User: A glutamine on one target loop meets side chains from both helices of my 83-residue minibinder. The target is an allene oxide cyclase barrel-like domain-containing protein from Actinomycetes, possibly just one domain of it.

Target: MRSLRVGCTAVTGVTVLAGVLAYTSLAAAQPRCRDISATIRDKVVTEGCPPLTEACVIGTVEGRHGFTGTTVFVLGSRGEAPPTAPDQRPVSGTITYTFRDRSTLTALETSIGNVNQETGAGHAGGTQQFTGGTGRYGDSTGFAYLAQHFEVDHFVTSVQGEVCRAQR

Starting binder: MFSFIVFFLESLLESIEKKNKGLKAELYSEKDKDGNLLVKVILSDEDDDSDKTVVEGKFDMDNLKESYKKFYKKLQKVVKKRR

Backbone model:
Amino acid sequence: MRSLRVGCTAVTGVTVLAGVLAYTSLAAAQPRCRDISATIRDKVVTEGCPPLTEACVIGTVEGRHGFTGTTVFVLGSRGEAPPTAPDQRPVSGTITYTFRDRSTLTALETSIGNVNQETGAGHAGGTQQFTGGTGRYGDSTGFAYLAQHFEVDHFVTSVQGEVCRAQR
Amino acid sequence: MFSFIVFFLESLLESIEKKNKGLKAELYSEKDKDGNLLVKVILSDEDDDSDKTVVEGKFDMDNLKESYKKFYKKLQKVVKKRR
């Protein structure tokens, strides 16, 4: 049974409280999701970064439905290139979006790039997993795919996916 | 200090080591008084580090693309001489 648990708690009714149950797909608790289709343009900088960060990647995002604002990416770690693909660059870190209404959205980002080491240019693919935010994006979840072009310190990234929030 | 740039350079050195069996590349860096990243790469044989070659570079944060290209060319000349 249950568990849902209470598990889950259903409400209305419930809830066990009422029990039923209530079963209860509570509409107000169901996530609402919105498609994301946006482009990030950012570059490596040494000023304006979060505390204890000597360099980061700052830029802009432009997308549909008000997904427009500024971005800050902070590198978390670099993965090891596979032995058979020495020019791959696995990367993870955190990106924070700040939108025009001052709400924020944070994501964990992981990507793998292929680098032309002579030029320092390349392409990457990866994902962002949304972990929350403030304002309109409080308690947000969801994920996006990214496709990126870069030249050493400049990046252009297409982001496609969905961001979800609990209603209310 | 310049963790993003250092991680970028470590990726380059990892690629060099994987493409040149038996070569070891070690990265050292520090910030100068003007905010530039000073880089030193020490190349040696993995199993015998008595013969070392040092390659130095300076990364201007306002012109990272050109700084990278210059350093790459300098580094590759040395890598070619060793094999």

What surrounds that glutamine?

Expert: Every structure and binding verdict here comes from prediction, not measurement. The glutamine is target Gln117, which meets binder Leu12 and Ser15 from helix 1, and Tyr68 and Tyr72 from helix 2. Helix 1 also covers a hydrophobic target patch, including Val57 and Leu75, and a charged stretch bearing Arg78, Glu80 and Asp87.

User: Does the F2K candidate lose affinity for the target?

Expert: No, it gains predicted affinity and becomes the incumbent, the design that further substitutions build on. At this loop position, phenylalanine and lysine both only graze target Glu54, while binder Phe8 gains contact with target Val115. A positive charge may suit the acidic neighbor better, though no salt bridge appears.

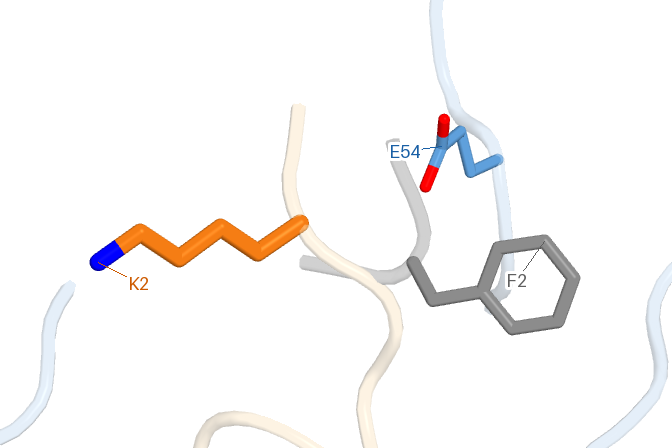
F2K beside target Glu54, with the old side chain gray, the new one orange and the target blue. Throughout, dashed lines are the polar contacts of just the one model drawn; the text counts only contacts that most of the models share.

User: In the model, does S11N tighten or loosen the complex?

Expert: It loosens the modelled complex. Binder Ser11 in helix 1 rests against target Arg89, whereas asparagine only brushes Arg78, Arg89 and Gln117. The smaller residue probably fits better, and a new contact between binder Met61 and target Thr46 does not compensate.

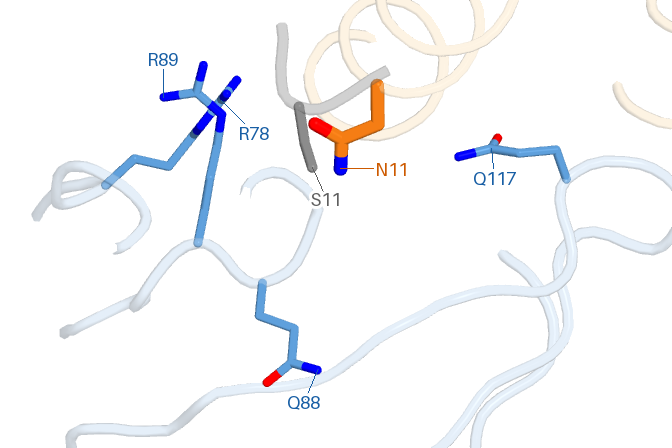
S11N with target Arg78, Gln88, Arg89 and Gln117.

User: Is the I16L candidate better, worse or a tie?

Expert: A predicted tie, so the incumbent keeps Ile16. Neither side chain makes lasting contact with the target from this helix 1 position, which may explain why the exchange matters little.

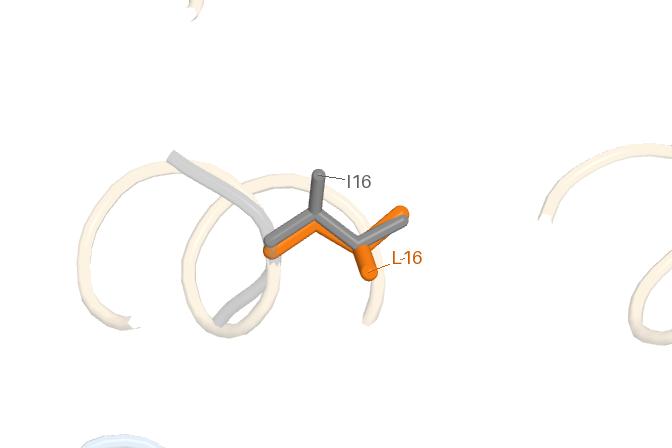
I16L, with no target residue close enough to draw.

User: Is Y72N deleterious to binding?

Expert: Yes, it is predicted to be deleterious. Binder Tyr72 in helix 2 lies against target Gln117 and Glu118. Asparagine hydrogen-bonds to the Gln117 backbone instead, apparently a poor trade for the ring's broad surface.

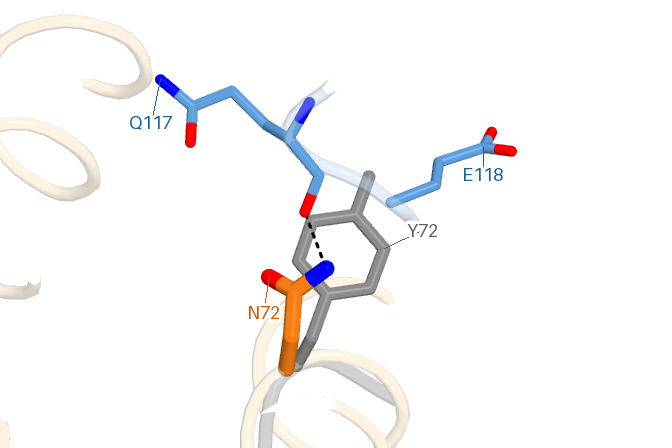
Y72N with target Gln117 and Glu118.

User: Claim: the I5F candidate binds better than the incumbent. Agree or disagree?

Expert: Disagree; it is predicted to bind worse. Binder Ile5 in helix 1 scarcely reaches target Val152, while phenylalanine settles against it. That closer contact does not explain the loss.

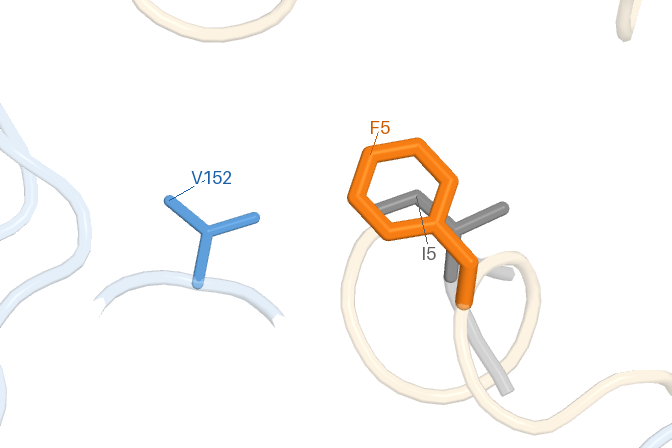
I5F beside target Val152.

User: Does the K65Q candidate bind less well than the incumbent?

Expert: No, about as well in the prediction, so Lys65 stays. This helix 2 lysine forms a salt bridge with target Glu151. Glutamine instead hydrogen-bonds to target His154 and the Glu151 backbone, keeping the contact with Val152. The polar interactions seem to balance.

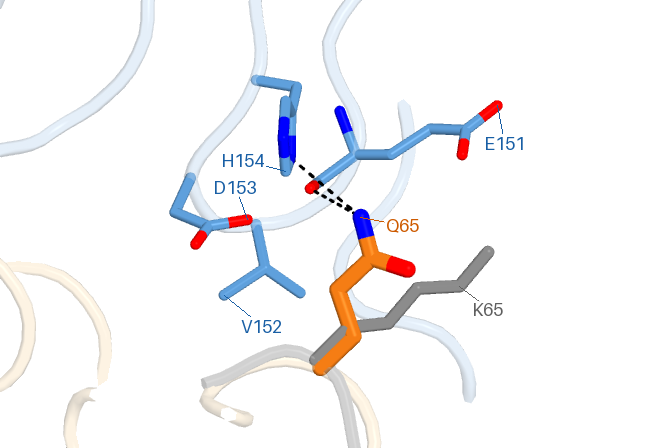
K65Q with target Glu151, Val152, Asp153 and His154.

User: Does the K18M candidate lose affinity?

Expert: No, predicted affinity is preserved, and the incumbent stands. Binder Lys18 in helix 1 pairs with target Glu80, hydrogen-bonds to the Ala81 backbone and leans on Pro86. Methionine lies against target Pro83 and Pro86, and binder Ser15 also gains contact with Pro86. Nonpolar packing plausibly offsets the lost polar bonds.

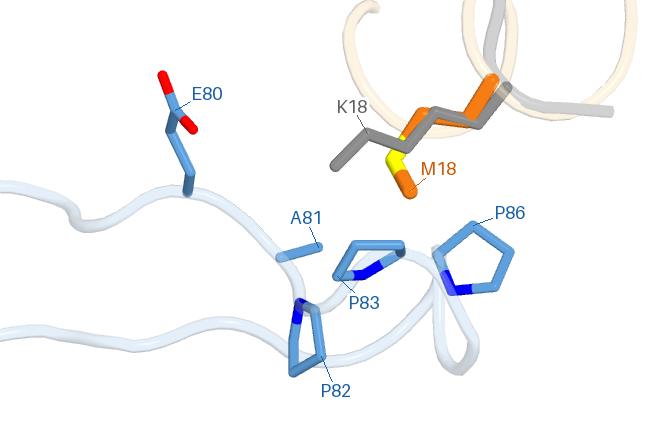
K18M with target Glu80, Ala81, Pro82, Pro83 and Pro86.

User: Does Y72F tighten or loosen the modelled complex?

Expert: It loosens it in the model. Phenylalanine still covers target Gln117 and Glu118, but binder Glu14 loses its packing against target Glu80 and Ala81 and its hydrogen bond to the Ala81 backbone. The tyrosine hydroxyl seems to matter, although the local contacts do not show why.

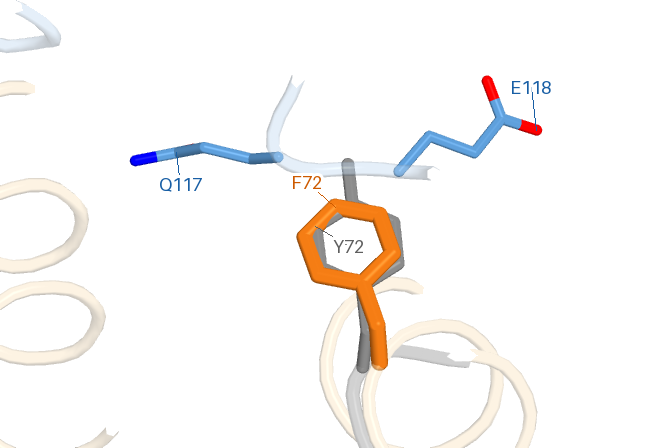
Y72F with target Gln117 and Glu118.

User: How would you tag Y68N: better, worse or tie?

Expert: Worse, by prediction. Binder Tyr68 in helix 2 hydrogen-bonds to the side chain and backbone of target Gln117 and spreads across Gln117, Thr119, Gly120 and Val152. Asparagine bonds to the backbone of target Gln117 and Glu118 but gives up that packing, and binder Ser15 stops resting on Gln117. Hydrogen bonds alone apparently cannot replace the ring.

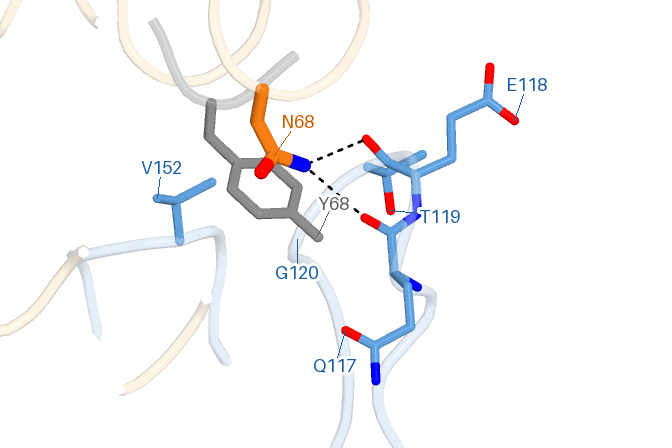
Y68N with target Gln117, Glu118, Thr119, Gly120 and Val152.

User: Is Y72R deleterious to binding?

Expert: Yes, severely so in the prediction. Where binder Tyr72 lies against target Gln117 and Glu118, arginine leaves no reliably placed complex, so its contacts cannot be read. With the asparagine and phenylalanine results, this suggests a preference for tyrosine itself, despite the nearby acid.

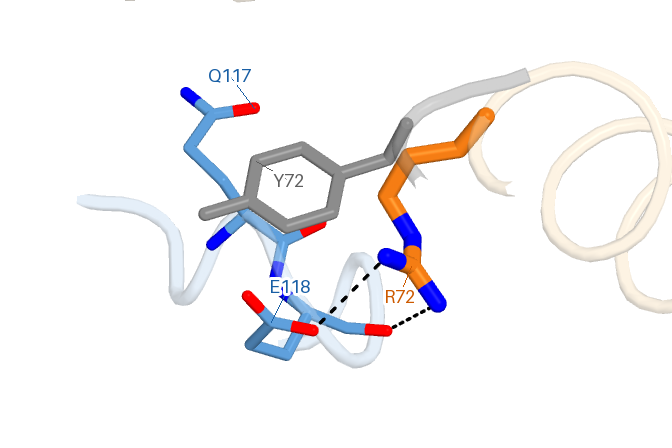
Y72R with target Gln117 and Glu118.

User: Suppose I claim that L64F improves on the incumbent. Do you agree?

Expert: I disagree; computed binding is worse. Binder Leu64 in helix 2 contacts target Asp153. Phenylalanine adds target Val152, and binder Met1 reaches target Val74. However, binder Phe8 loses target Val115 and Gly120, and binder Tyr68 loses its packing against Gln117. The extra bulk may unsettle its neighbors.

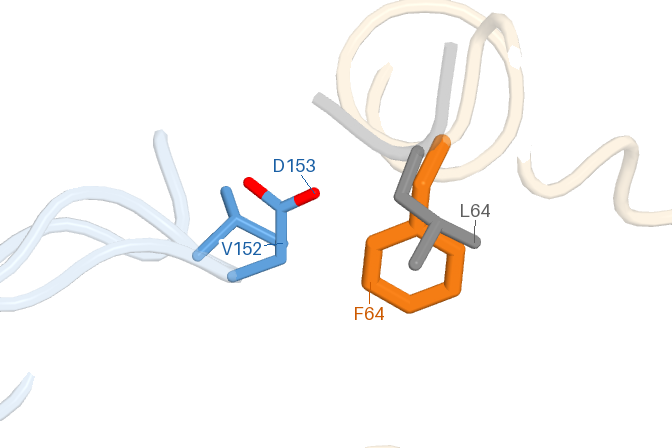
L64F with target Val152 and Asp153.

User: Does the E14K candidate bind less well than the incumbent?

Expert: Yes, less well in the model. Binder Glu14 in helix 1 forms a salt bridge with target Arg78 and a hydrogen bond to the Ala81 backbone, despite lying against the like-charged Glu80. Lysine holds no stable contact, and the salt bridges from binder Lys18 to target Glu80 and binder Lys19 to target Asp87 also disappear. The glutamate may anchor this whole stretch.

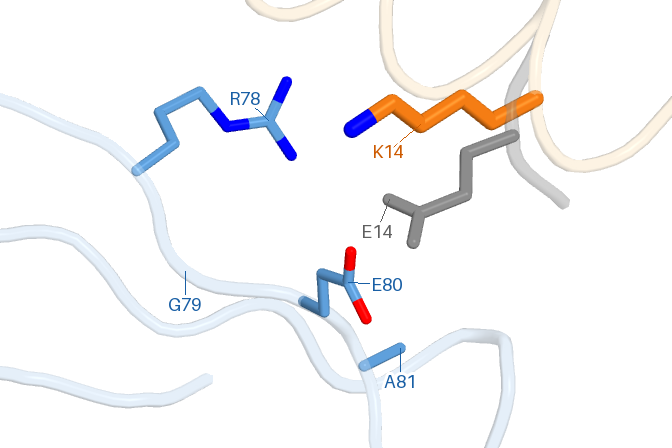
E14K with target Arg78, Gly79, Glu80 and Ala81.

User: Does K18N cost any affinity?

Expert: Yes, predicted affinity is lost. Asparagine trades the lysine's contacts for a hydrogen bond to the backbone of target Pro86. Binder Phe8 also parts from target Arg89, and binder Glu14 from target Glu80. Since methionine is tolerated here, length and packing probably matter more than charge.

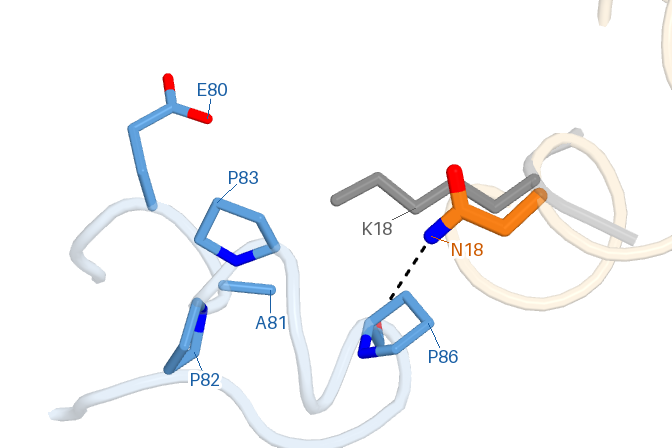
K18N with target Glu80, Ala81, Pro82, Pro83 and Pro86.

User: Does L12N tighten or loosen the complex?

Expert: It loosens the modelled complex greatly. Binder Leu12 in helix 1 sits against target Gln117, and with asparagine no trustworthy binding arrangement emerges. Asparagine is polar and a poor helix former, so it may disrupt both that contact and the helix behind it.

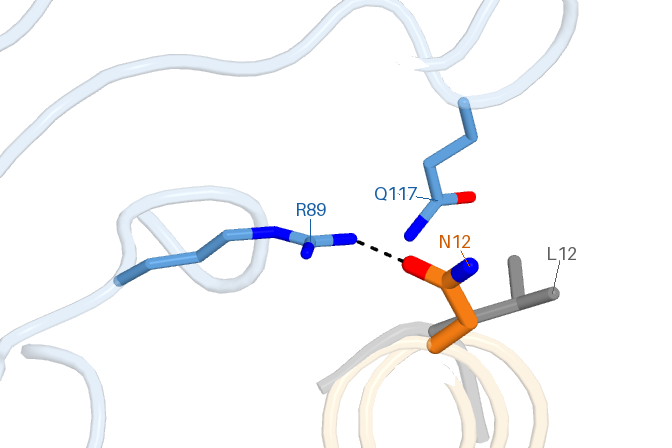
L12N with target Arg89 and Gln117.

User: Better, worse or tie for K19Y?

Expert: Worse, as computed. Binder Lys19 in helix 1 runs along target Pro86 and forms a salt bridge with Asp87, whereas tyrosine only skims both. Binder Met61 gains target Thr46, but binder Glu14 loses its contact with target Glu80 and its bond to Ala81. The missing charge pair is a likely cause.

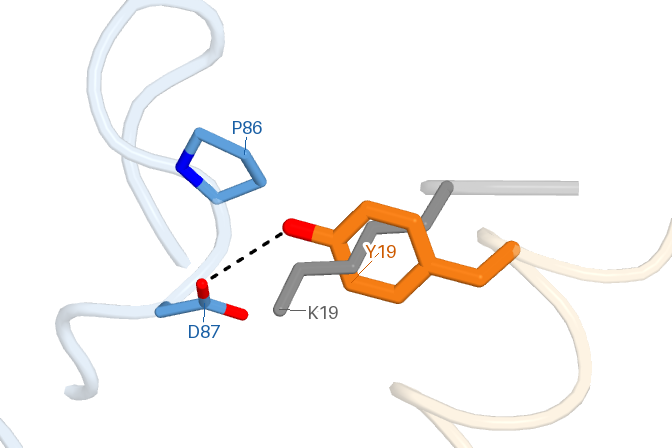
K19Y with target Pro86 and Asp87.

User: Is E10L deleterious to binding?

Expert: No; it is predicted to be highly advantageous, and this candidate becomes the incumbent. Binder Glu10 in helix 1 pairs with target Arg78 in the starting design but hardly reaches it once F2K is present. Leucine nestles against that arginine, plausibly along its nonpolar stem.

Elsewhere, binder Met1 gains target Cys49, binder Phe4 gains target Ala55, and binder Lys2 forms a backbone-to-backbone hydrogen bond with target Glu54. Binder Phe8 loses target Val115, and binder Tyr68 loses its bond to the Gln117 side chain. Better seating of the binder's N-terminal end may contribute to the gain.

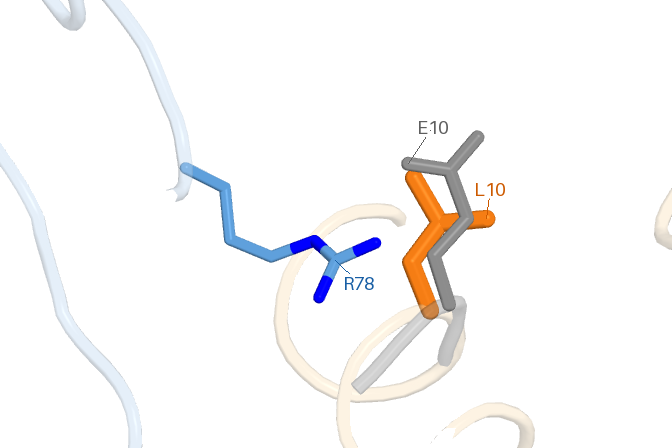
E10L beside target Arg78.

User: Which design is best overall?

Expert: The one carrying F2K and E10L, which is predicted to bind far better than the start.

Final binder: MKSFIVFFLLSLLESIEKKNKGLKAELYSEKDKDGNLLVKVILSDEDDDSDKTVVEGKFDMDNLKESYKKFYKKLQKVVKKRR

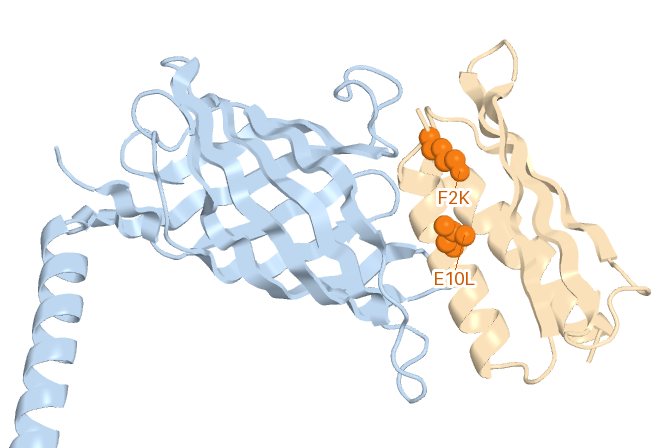
The whole final complex, with the target pale blue, the binder pale orange and the F2K and E10L side chains as orange spheres.

User: What does this target want from a binder?

Expert: The predictions favor packing around target Gln117, supplied by binder Leu12, Tyr68 and Tyr72. Along the charged stretch, they favor binder Leu10 and acidic Glu14 against target Arg78, a long side chain such as lysine or methionine at binder position 18, and binder Lys19 opposite target Asp87. They also prefer lysine to phenylalanine at binder position 2 and serine to asparagine at 11, while 16 and 65 tolerate the alternatives tried. Binder Phe4, Phe7 and Phe8 cover largely hydrophobic target surface, though no substitution tests them.

The predictions argue against asparagine in place of the binder's larger packing residues, any of the tried replacements for its Tyr72, charge reversal at position 14, and aromatic bulk at 5, 19 or 64, even where a ring adds local contact.